User: The target is an N-acetyltransferase family protein from Periweissella cryptocerci.

Target sequence: MLAHILEETIQPKAPTNINPNIAFRLAEANDLPIFTAIYNESIRTRGITTDLEEQTVEQRRGWFEAHQNDPRHPIFAAVENNQVVGYGSLSVYRPRKGVDAVAEISYYFDHSVRGKGFGSAIMDYLISYAQTQGFSNLLAFVNGLNETSAGLLTKFGFAEWGRFPGISFDGEFFHDQIIFGRKI

Starting minibinder: SNRPLTPAERARNQRVNKESAEAFDRGDPERVIELLEQGPRGLLSPRLLRAVIRVLRADIAERRRRAQQ

The two are predicted to dock like this:
Amino acid sequence: MLAHILEETIQPKAPTNINPNIAFRLAEANDLPIFTAIYNESIRTRGITTDLEEQTVEQRRGWFEAHQNDPRHPIFAAVENNQVVGYGSLSVYRPRKGVDAVAEISYYFDHSVRGKGFGSAIMDYLISYAQTQGFSNLLAFVNGLNETSAGLLTKFGFAEWGRFPGISFDGEFFHDQIIFGRKI
Amino acid sequence: SNRPLTPAERARNQRVNKESAEAFDRGDPERVIELLEQGPRGLLSPRLLRAVIRVLRADIAERRRRAQQ
Repeated sequence: MLAHILEETIQPKAPTNINPNIAFRLAEANDLPIFTAIYNESIRTRGITTDLEEQTVEQRRGWFEAHQNDPRHPIFAAVENNQVVGYGSLSVYRPRKGVDAVAEISYYFDHSVRGKGFGSAIMDYLISYAQTQGFSNLLAFVNGLNETSAGLLTKFGFAEWGRFPGISFDGEFFHDQIIFGRKI
Repeated sequence: SNRPLTPAERARNQRVNKESAEAFDRGDPERVIELLEQGPRGLLSPRLLRAVIRVLRADIAERRRRAQQ
């Protein structure tokens, strides 16, 4: 009984999800291979993430465990027809009490589900969750080439709060890093 | 390949996902690959399926390399 009660009280409250074609749930350790495969596609695409070398499951395990142990900064798996097709997360912006109310937002989807509204669905979900956790602001760090992510963020009321010129190396060229922000 | 999955196909995919999750949790990525390679239609897109298998094979290779040190 106590373990059941603690498990229920630890679980984050599910945000509203208005897209019937996709469901969200907390990430599980056995999601790591597909999360890693999706993330590695972003590495190969260039101009999406600052990682330059494809990752193994073991290299990503530390990232997963940090989120798993912090219910304010979860990873959500995005599921279509019982298949994980993407994920999104809230991350610590900086480990300082003065910015505890700020989180970084991230999301990644397999290319096969583009154009199905899933980016909008996870954005709604993550923003709603962040509001339930008492965050005041969200940030997203976006490569200047990533117009798809910039467009989605703008649609959801994020604005360019900063731009660092030419600091992101993609293996061949340097690009701007854009900081999108939104008060929530 | 674009037709909706039948209820039977969905149930089969759920069983394969469960078995793969169990194999992964016990540290048996070779069994996960075996299940995915025998996997039924619509388990993952063909491209994503290959990508997941590639990630698992890379992990197996890294474990073997460390075991030789």

All structures and effects on binding here are computed predictions, untested by experiment.

What does the binder mutation L48E do as a first step?

Expert: L48E is predicted to diminish binding sharply. The binder's L48, in helix 3, rests against target I34 and D110, and with glutamate there the binder has no reliable placement. The likely cause is the loss of a nonpolar contact together with a negative charge arriving beside D110. The starting design stays.

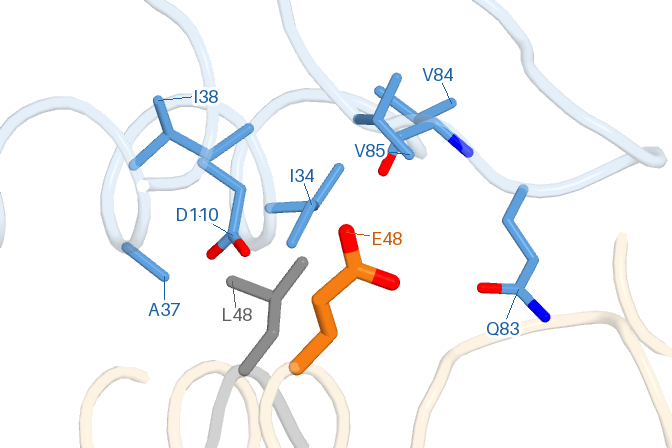
L48E is shown near target I34 and D110, with the old side chain gray, the new one orange and target residues blue. In every panel, a dashed line is a polar contact in that particular model; a bond that most other predictions lack is treated as absent in the text.

User: What about A21K with V52F?

Expert: Predicted affinity is higher. Binder V52 contacted target I34, whereas the larger F52 covers P33, I34 and A37, a nonpolar patch that should suit a ring. In helix 1, binder A21 lay against target N30, while K21 only grazes N82. Elsewhere, binder S45 gains a hydrogen bond to target D110, though binder L56 draws away from target P33. The credit cannot be divided between the mutations, and both are carried forward.

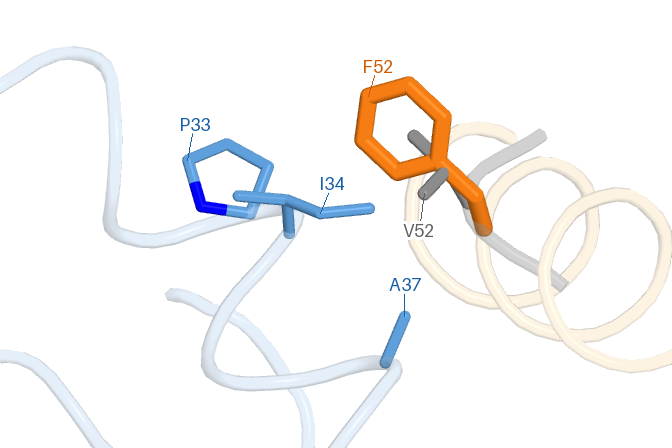
V52F is shown with target P33, I34 and A37.

User: How do A51L and V55T fare on that design?

Expert: The modelled interface deteriorates badly, so neither is kept. Binder A51 sat against target A37 and E41, and binder V55 against target P33, T36 and A37. The variant has no dependable bound arrangement. Leucine may be too bulky where the helices meet, or threonine's hydroxyl may fit poorly on a largely nonpolar surface.

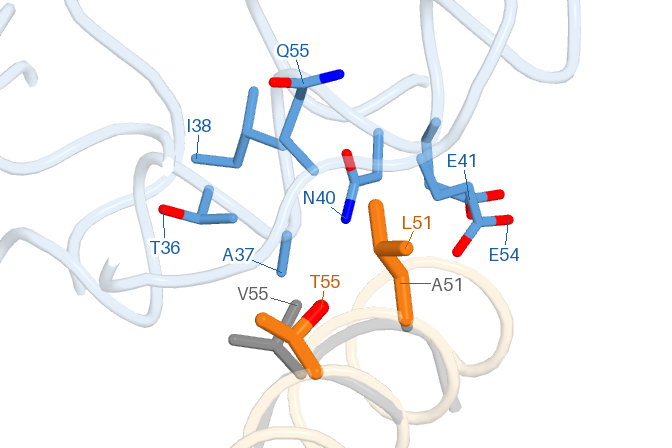
A51L and V55T are overlaid on the earlier design's pose, near target T36, A37 and E41.

User: And V55G with A58T?

Expert: This pair is predicted to destabilize the complex greatly and is dropped. Glycine removes the binder side chain that covered target P33, T36 and A37, while binder A58 had only brushed target T56. Lost contact and glycine's tendency to loosen helices are plausible causes, but the variant's position is too uncertain to show this.

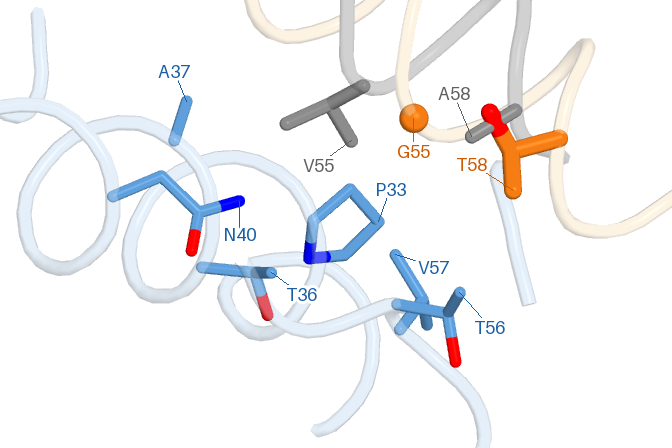
V55G and A58T appear with target P33, T36, A37 and T56.

User: What happens with L48I and R54Q?

Expert: The modelled interaction gets much weaker, and both are discarded. Binder L48 nestled among target I34, A37, I38 and D110. Binder R54 formed salt bridges with target E41 and E54, despite lying near the positive R44. No convincing complex emerges afterwards. Glutamine cannot supply the charge, and isoleucine branches closer to the backbone than leucine, so either could be responsible.

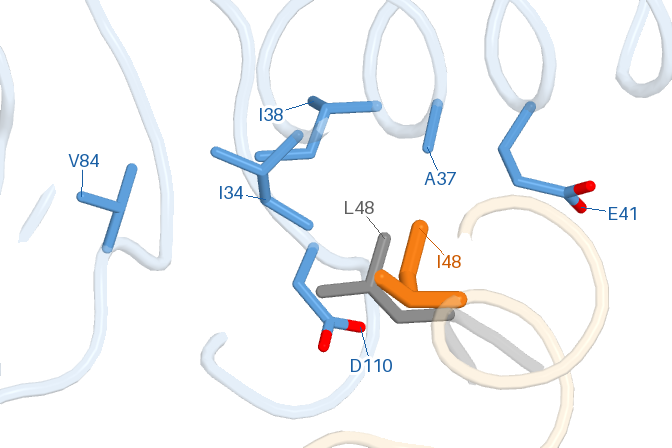
L48I is drawn among target I34, A37, I38 and D110.

User: What does N17E with E62R do?

Expert: Predicted affinity is far lower, leaving the best design so far unchanged. Binder N17 only skimmed target N82 and Q83, and binder E62 skimmed target E58. Arginine might seem a good partner for E58, yet the variant cannot be placed reliably. These faint contacts do not explain the loss.

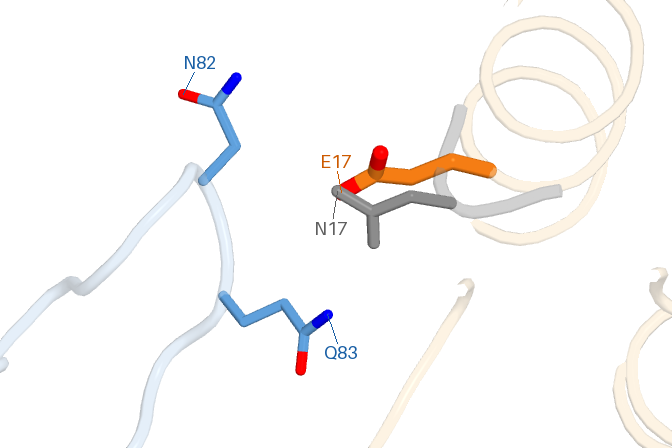
N17E is shown beside target N82 and Q83.

User: How about D25E and L43K?

Expert: They are predicted to diminish binding greatly and are not retained. Binder D25 made a hydrogen bond to target N30, whereas the longer E25 finds no lasting partner. In the binder's loop, L43 hardly reached target Q83, while K43 lies against it and bonds to the backbone of N81. The lost bond may matter more than the new one, though neither mutation is isolated.

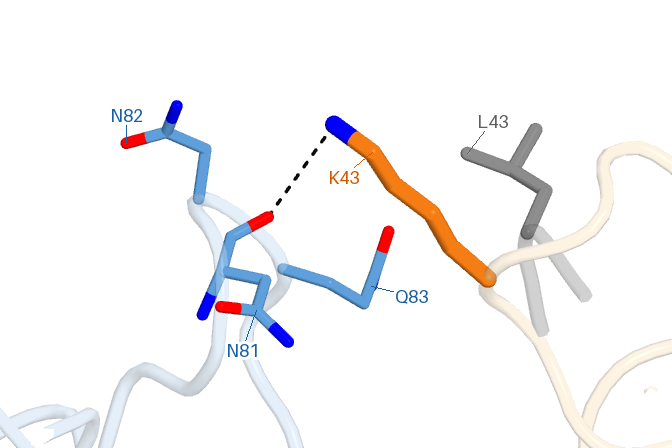
L43K appears with target N81, N82 and Q83.

User: What comes of L48N with D59E?

Expert: The modelled interface deteriorates severely, so this step is set aside. Binder D59 sat near the like charge of target E58, and glutamate keeps that charge. Asparagine puts a polar amide where binder L48 met target I34, A37 and I38. That seems the likelier problem, but there is no trustworthy bound structure to inspect.

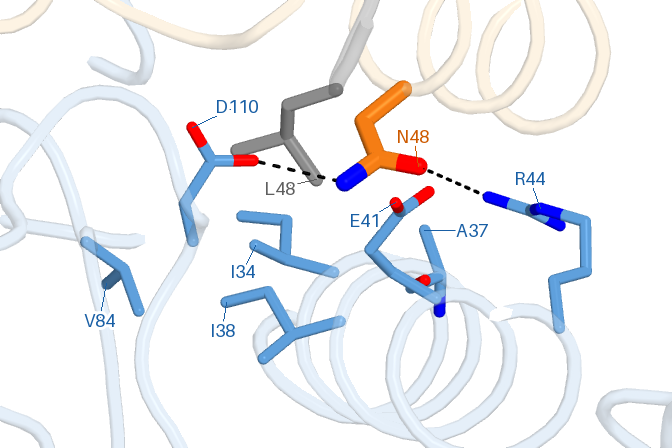
L48N is shown with target I34, A37, I38 and D110.

User: And F24I on its own?

Expert: F24I is predicted to boost binding greatly and joins the best design so far. Binder I24 contacts target N30 and P33, just as the ring did. Its helix 1 neighbours K21 and D25 now settle against target N30, although K21 also nears the like charge of target R25, and binder R47 loses a bond to the backbone of target E41. The more compact side chain may let helix 1 sit closer.

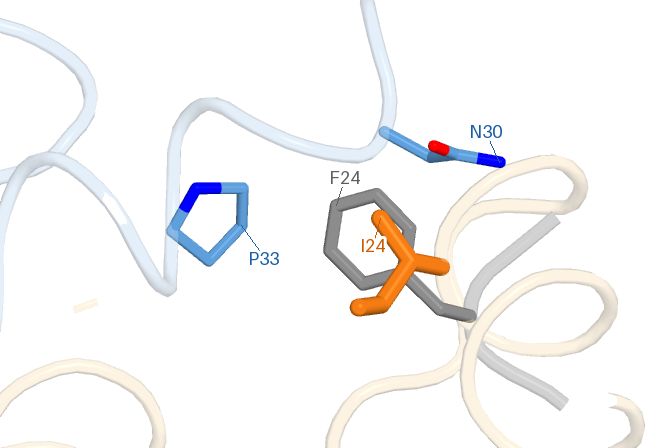
F24I is drawn beside target N30 and P33.

User: What do F52Y and D59T do?

Expert: The modelled interaction gets stronger, and both are carried forward. Binder Y52 keeps the ring's contacts with target P33, I34 and A37. Binder D59 had no persistent contact, and T59 lightly touches target V57. Removing a negative charge near an acidic stretch of the target may help, but the contacts do not settle which mutation matters.

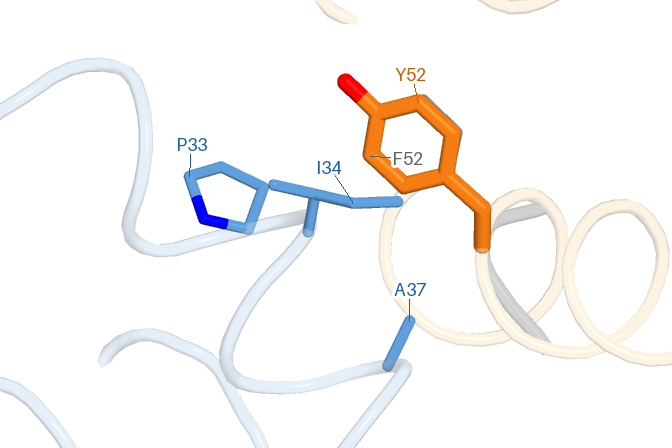
F52Y appears with target P33, I34 and A37.

User: How does L48R compare with that design?

Expert: Predicted affinity is much lower, so leucine stays. Binder R48 forms a salt bridge with target D110 and a hydrogen bond to the backbone of V84, but gives up leucine's contacts with I34, A37 and I38. The binder shifts, and its N17 loses a bond to the backbone of target N82. New polar links apparently cannot replace the nonpolar fit.

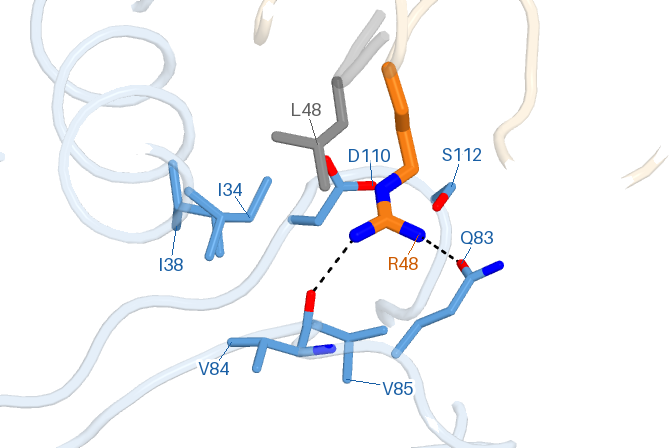
L48R is shown among target I34, I38, V84 and D110.

User: What about Q14H with L43Q?

Expert: These are predicted to destabilize the complex markedly, and neither is kept. Binder position 14 only grazes target N82, before and after. Binder Q43 presses closer to target Q83 than leucine did and bonds to the backbone of N81, as lysine did earlier. The contacts offer no clear reason for the decline.

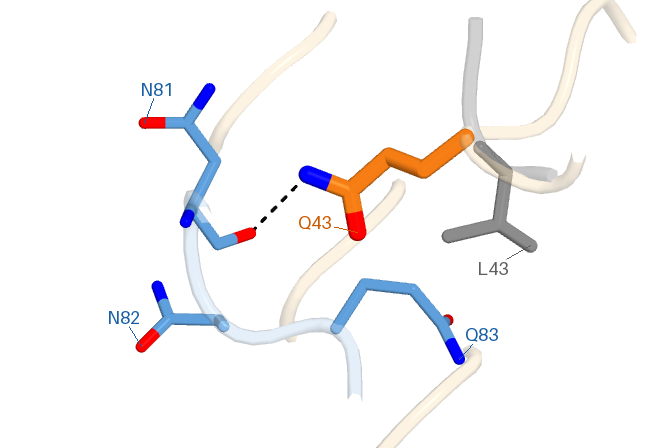
L43Q is drawn with target N81, N82 and Q83.

User: What is the effect of L56F?

Expert: Predicted affinity is about the same, so L56 remains. Binder F56 lies against target P33, which leucine scarcely reached, and binder N17 gains a hydrogen bond to target Q83. Extra contact at this edge seems to add little.

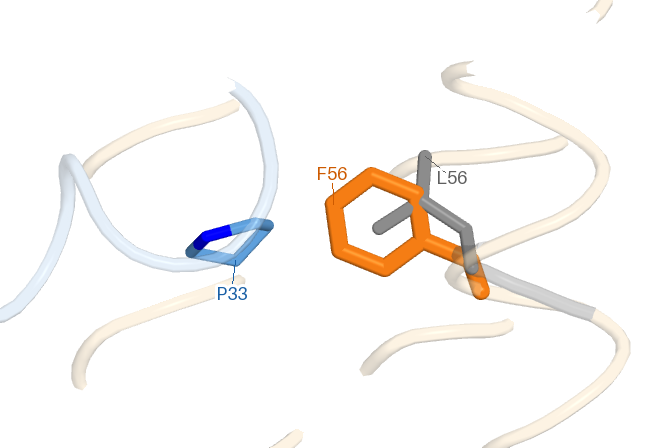
L56F is shown next to target P33.

User: And D25A with L48Q?

Expert: The modelled interaction gets far weaker, and the pair is dropped. Alanine cannot make binder D25's hydrogen bond to target N30, and binder Q48 brings a polar group to the site lined by target I34, A37 and I38. Either could explain why no credible binding position is found.

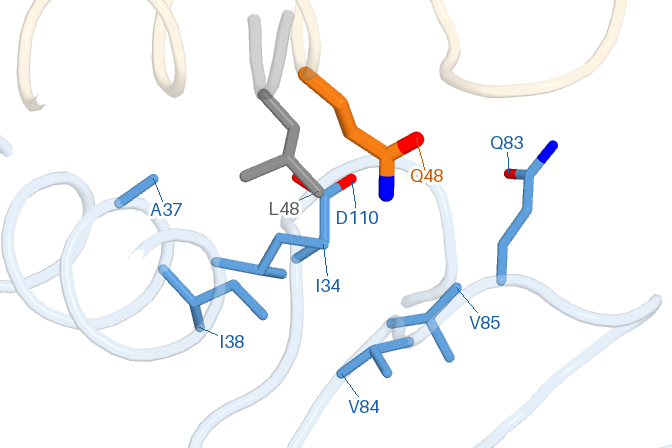
L48Q appears among target I34, A37, I38 and D110.

User: How does the step with I24L and L56T turn out?

Expert: It is predicted to diminish binding steeply and is not adopted. Binder L24 keeps target P33 but loses N30, while binder T56 loses leucine's faint touch on P33. The binder moves, breaking the hydrogen bonds from its N17 and D25 to target N82 and N30, respectively. Isoleucine's shape may be what seats helix 1, though L56T could share the blame.

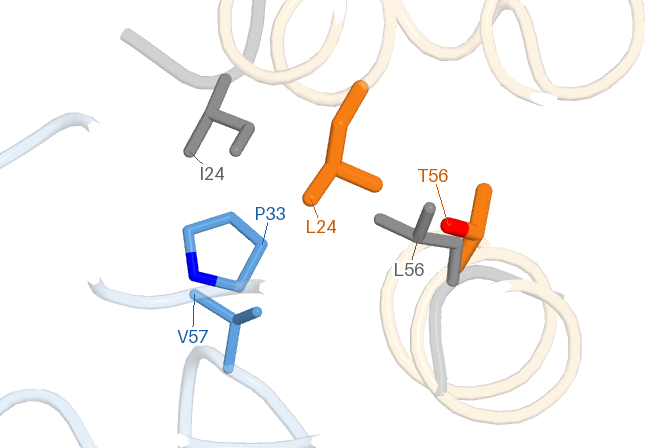
I24L and L56T are shown near target P33 and V57, with the old binder overlaid on the new pose.

User: What about L43H and V55Q?

Expert: The modelled interface deteriorates greatly, so both are left behind. Binder Q55 still meets target P33, T36 and A37, and binder position 43 trades a light touch on target Q83 for a backbone hydrogen bond to S112. However, the binder shifts, bringing its D25 near target E28 and its R47 near target R44. Those like-charge pairings may contribute.

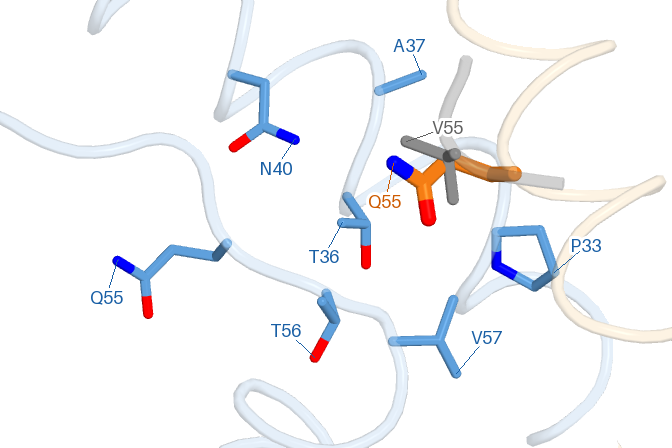
V55Q is drawn with target P33, T36 and A37.

User: What follows from D25E with A51V?

Expert: Predicted affinity is far lower, and the best design so far stands. Binder E25 again loses target N30. Binder V51 retains alanine's contact with target A37 but not E41, and binder R54 loses its salt bridge to that glutamate. Added bulk may hold the helices apart. A new salt bridge from binder R66 to target E58 apparently does not compensate.

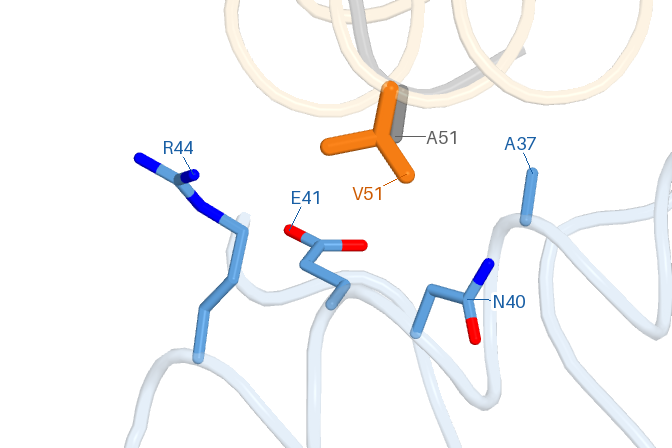
A51V appears beside target A37, N40, E41 and R44.

User: And S45N with Y52V?

Expert: Together they are predicted to destabilize the complex substantially, so neither is kept. Binder S45's hydrogen bond to target D110 gives way to a backbone bond from N45 to target Q83. Binder V52 reaches target P33 and I34 but loses the ring's contact with A37. The binder repositions and helix 1 loses hydrogen bonds, suggesting that the serine, the ring or both help hold its orientation.

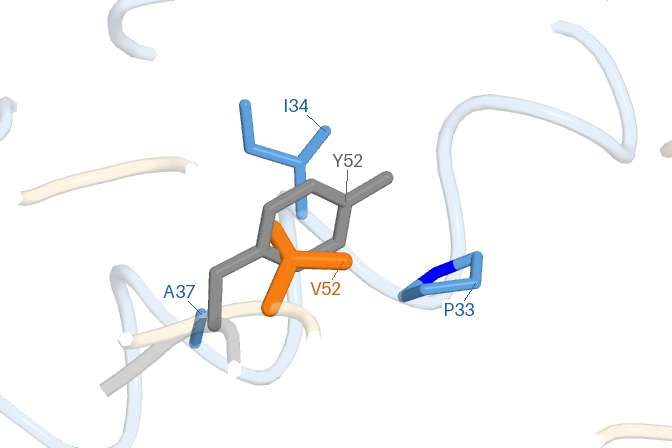
Y52V is shown with target P33, I34 and A37.

User: Which design is best overall, and what does this target want?

Expert: The best design carries A21K, F24I, V52Y and D59T, and its predicted affinity is far higher than the starting design's.

Final sequence: SNRPLTPAERARNQRVNKESKEAIDRGDPERVIELLEQGPRGLLSPRLLRAYIRVLRATIAERRRRAQQ

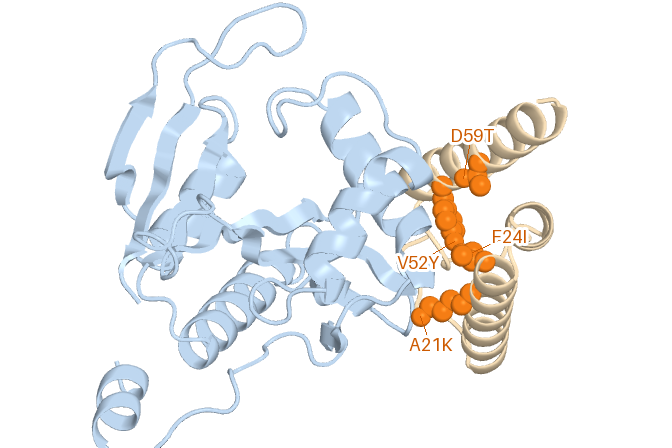
The final complex shows the target in pale blue and the binder in pale orange, with side chains that differ from the start as orange spheres.

The predictions favor a binder whose helix 3 fits closely over target P33, I34, A37 and I38. That means leucine at binder position 48, a small alanine at 51, an aromatic ring at 52 and valine at 55. Around this core, binder R47 and R54 pair with target E41, R54 also pairs with target E54, and binder S45 bonds to target D110. On helix 1, they favor isoleucine at 24 against target N30 and P33, with binder D25 bonding to N30 and binder N17 to the backbone of target N82.

The clearest thing to avoid is a charge at binder position 48. Evidence from paired mutations, which is less certain, also argues against other replacements for L48, extra bulk at 51, glycine or polar residues at 55, polar replacements for L43, and changes to D25. Throughout, the predictions favor preserving the nonpolar fit and the seating of helix 1 over adding hydrogen bonds or salt bridges at their expense.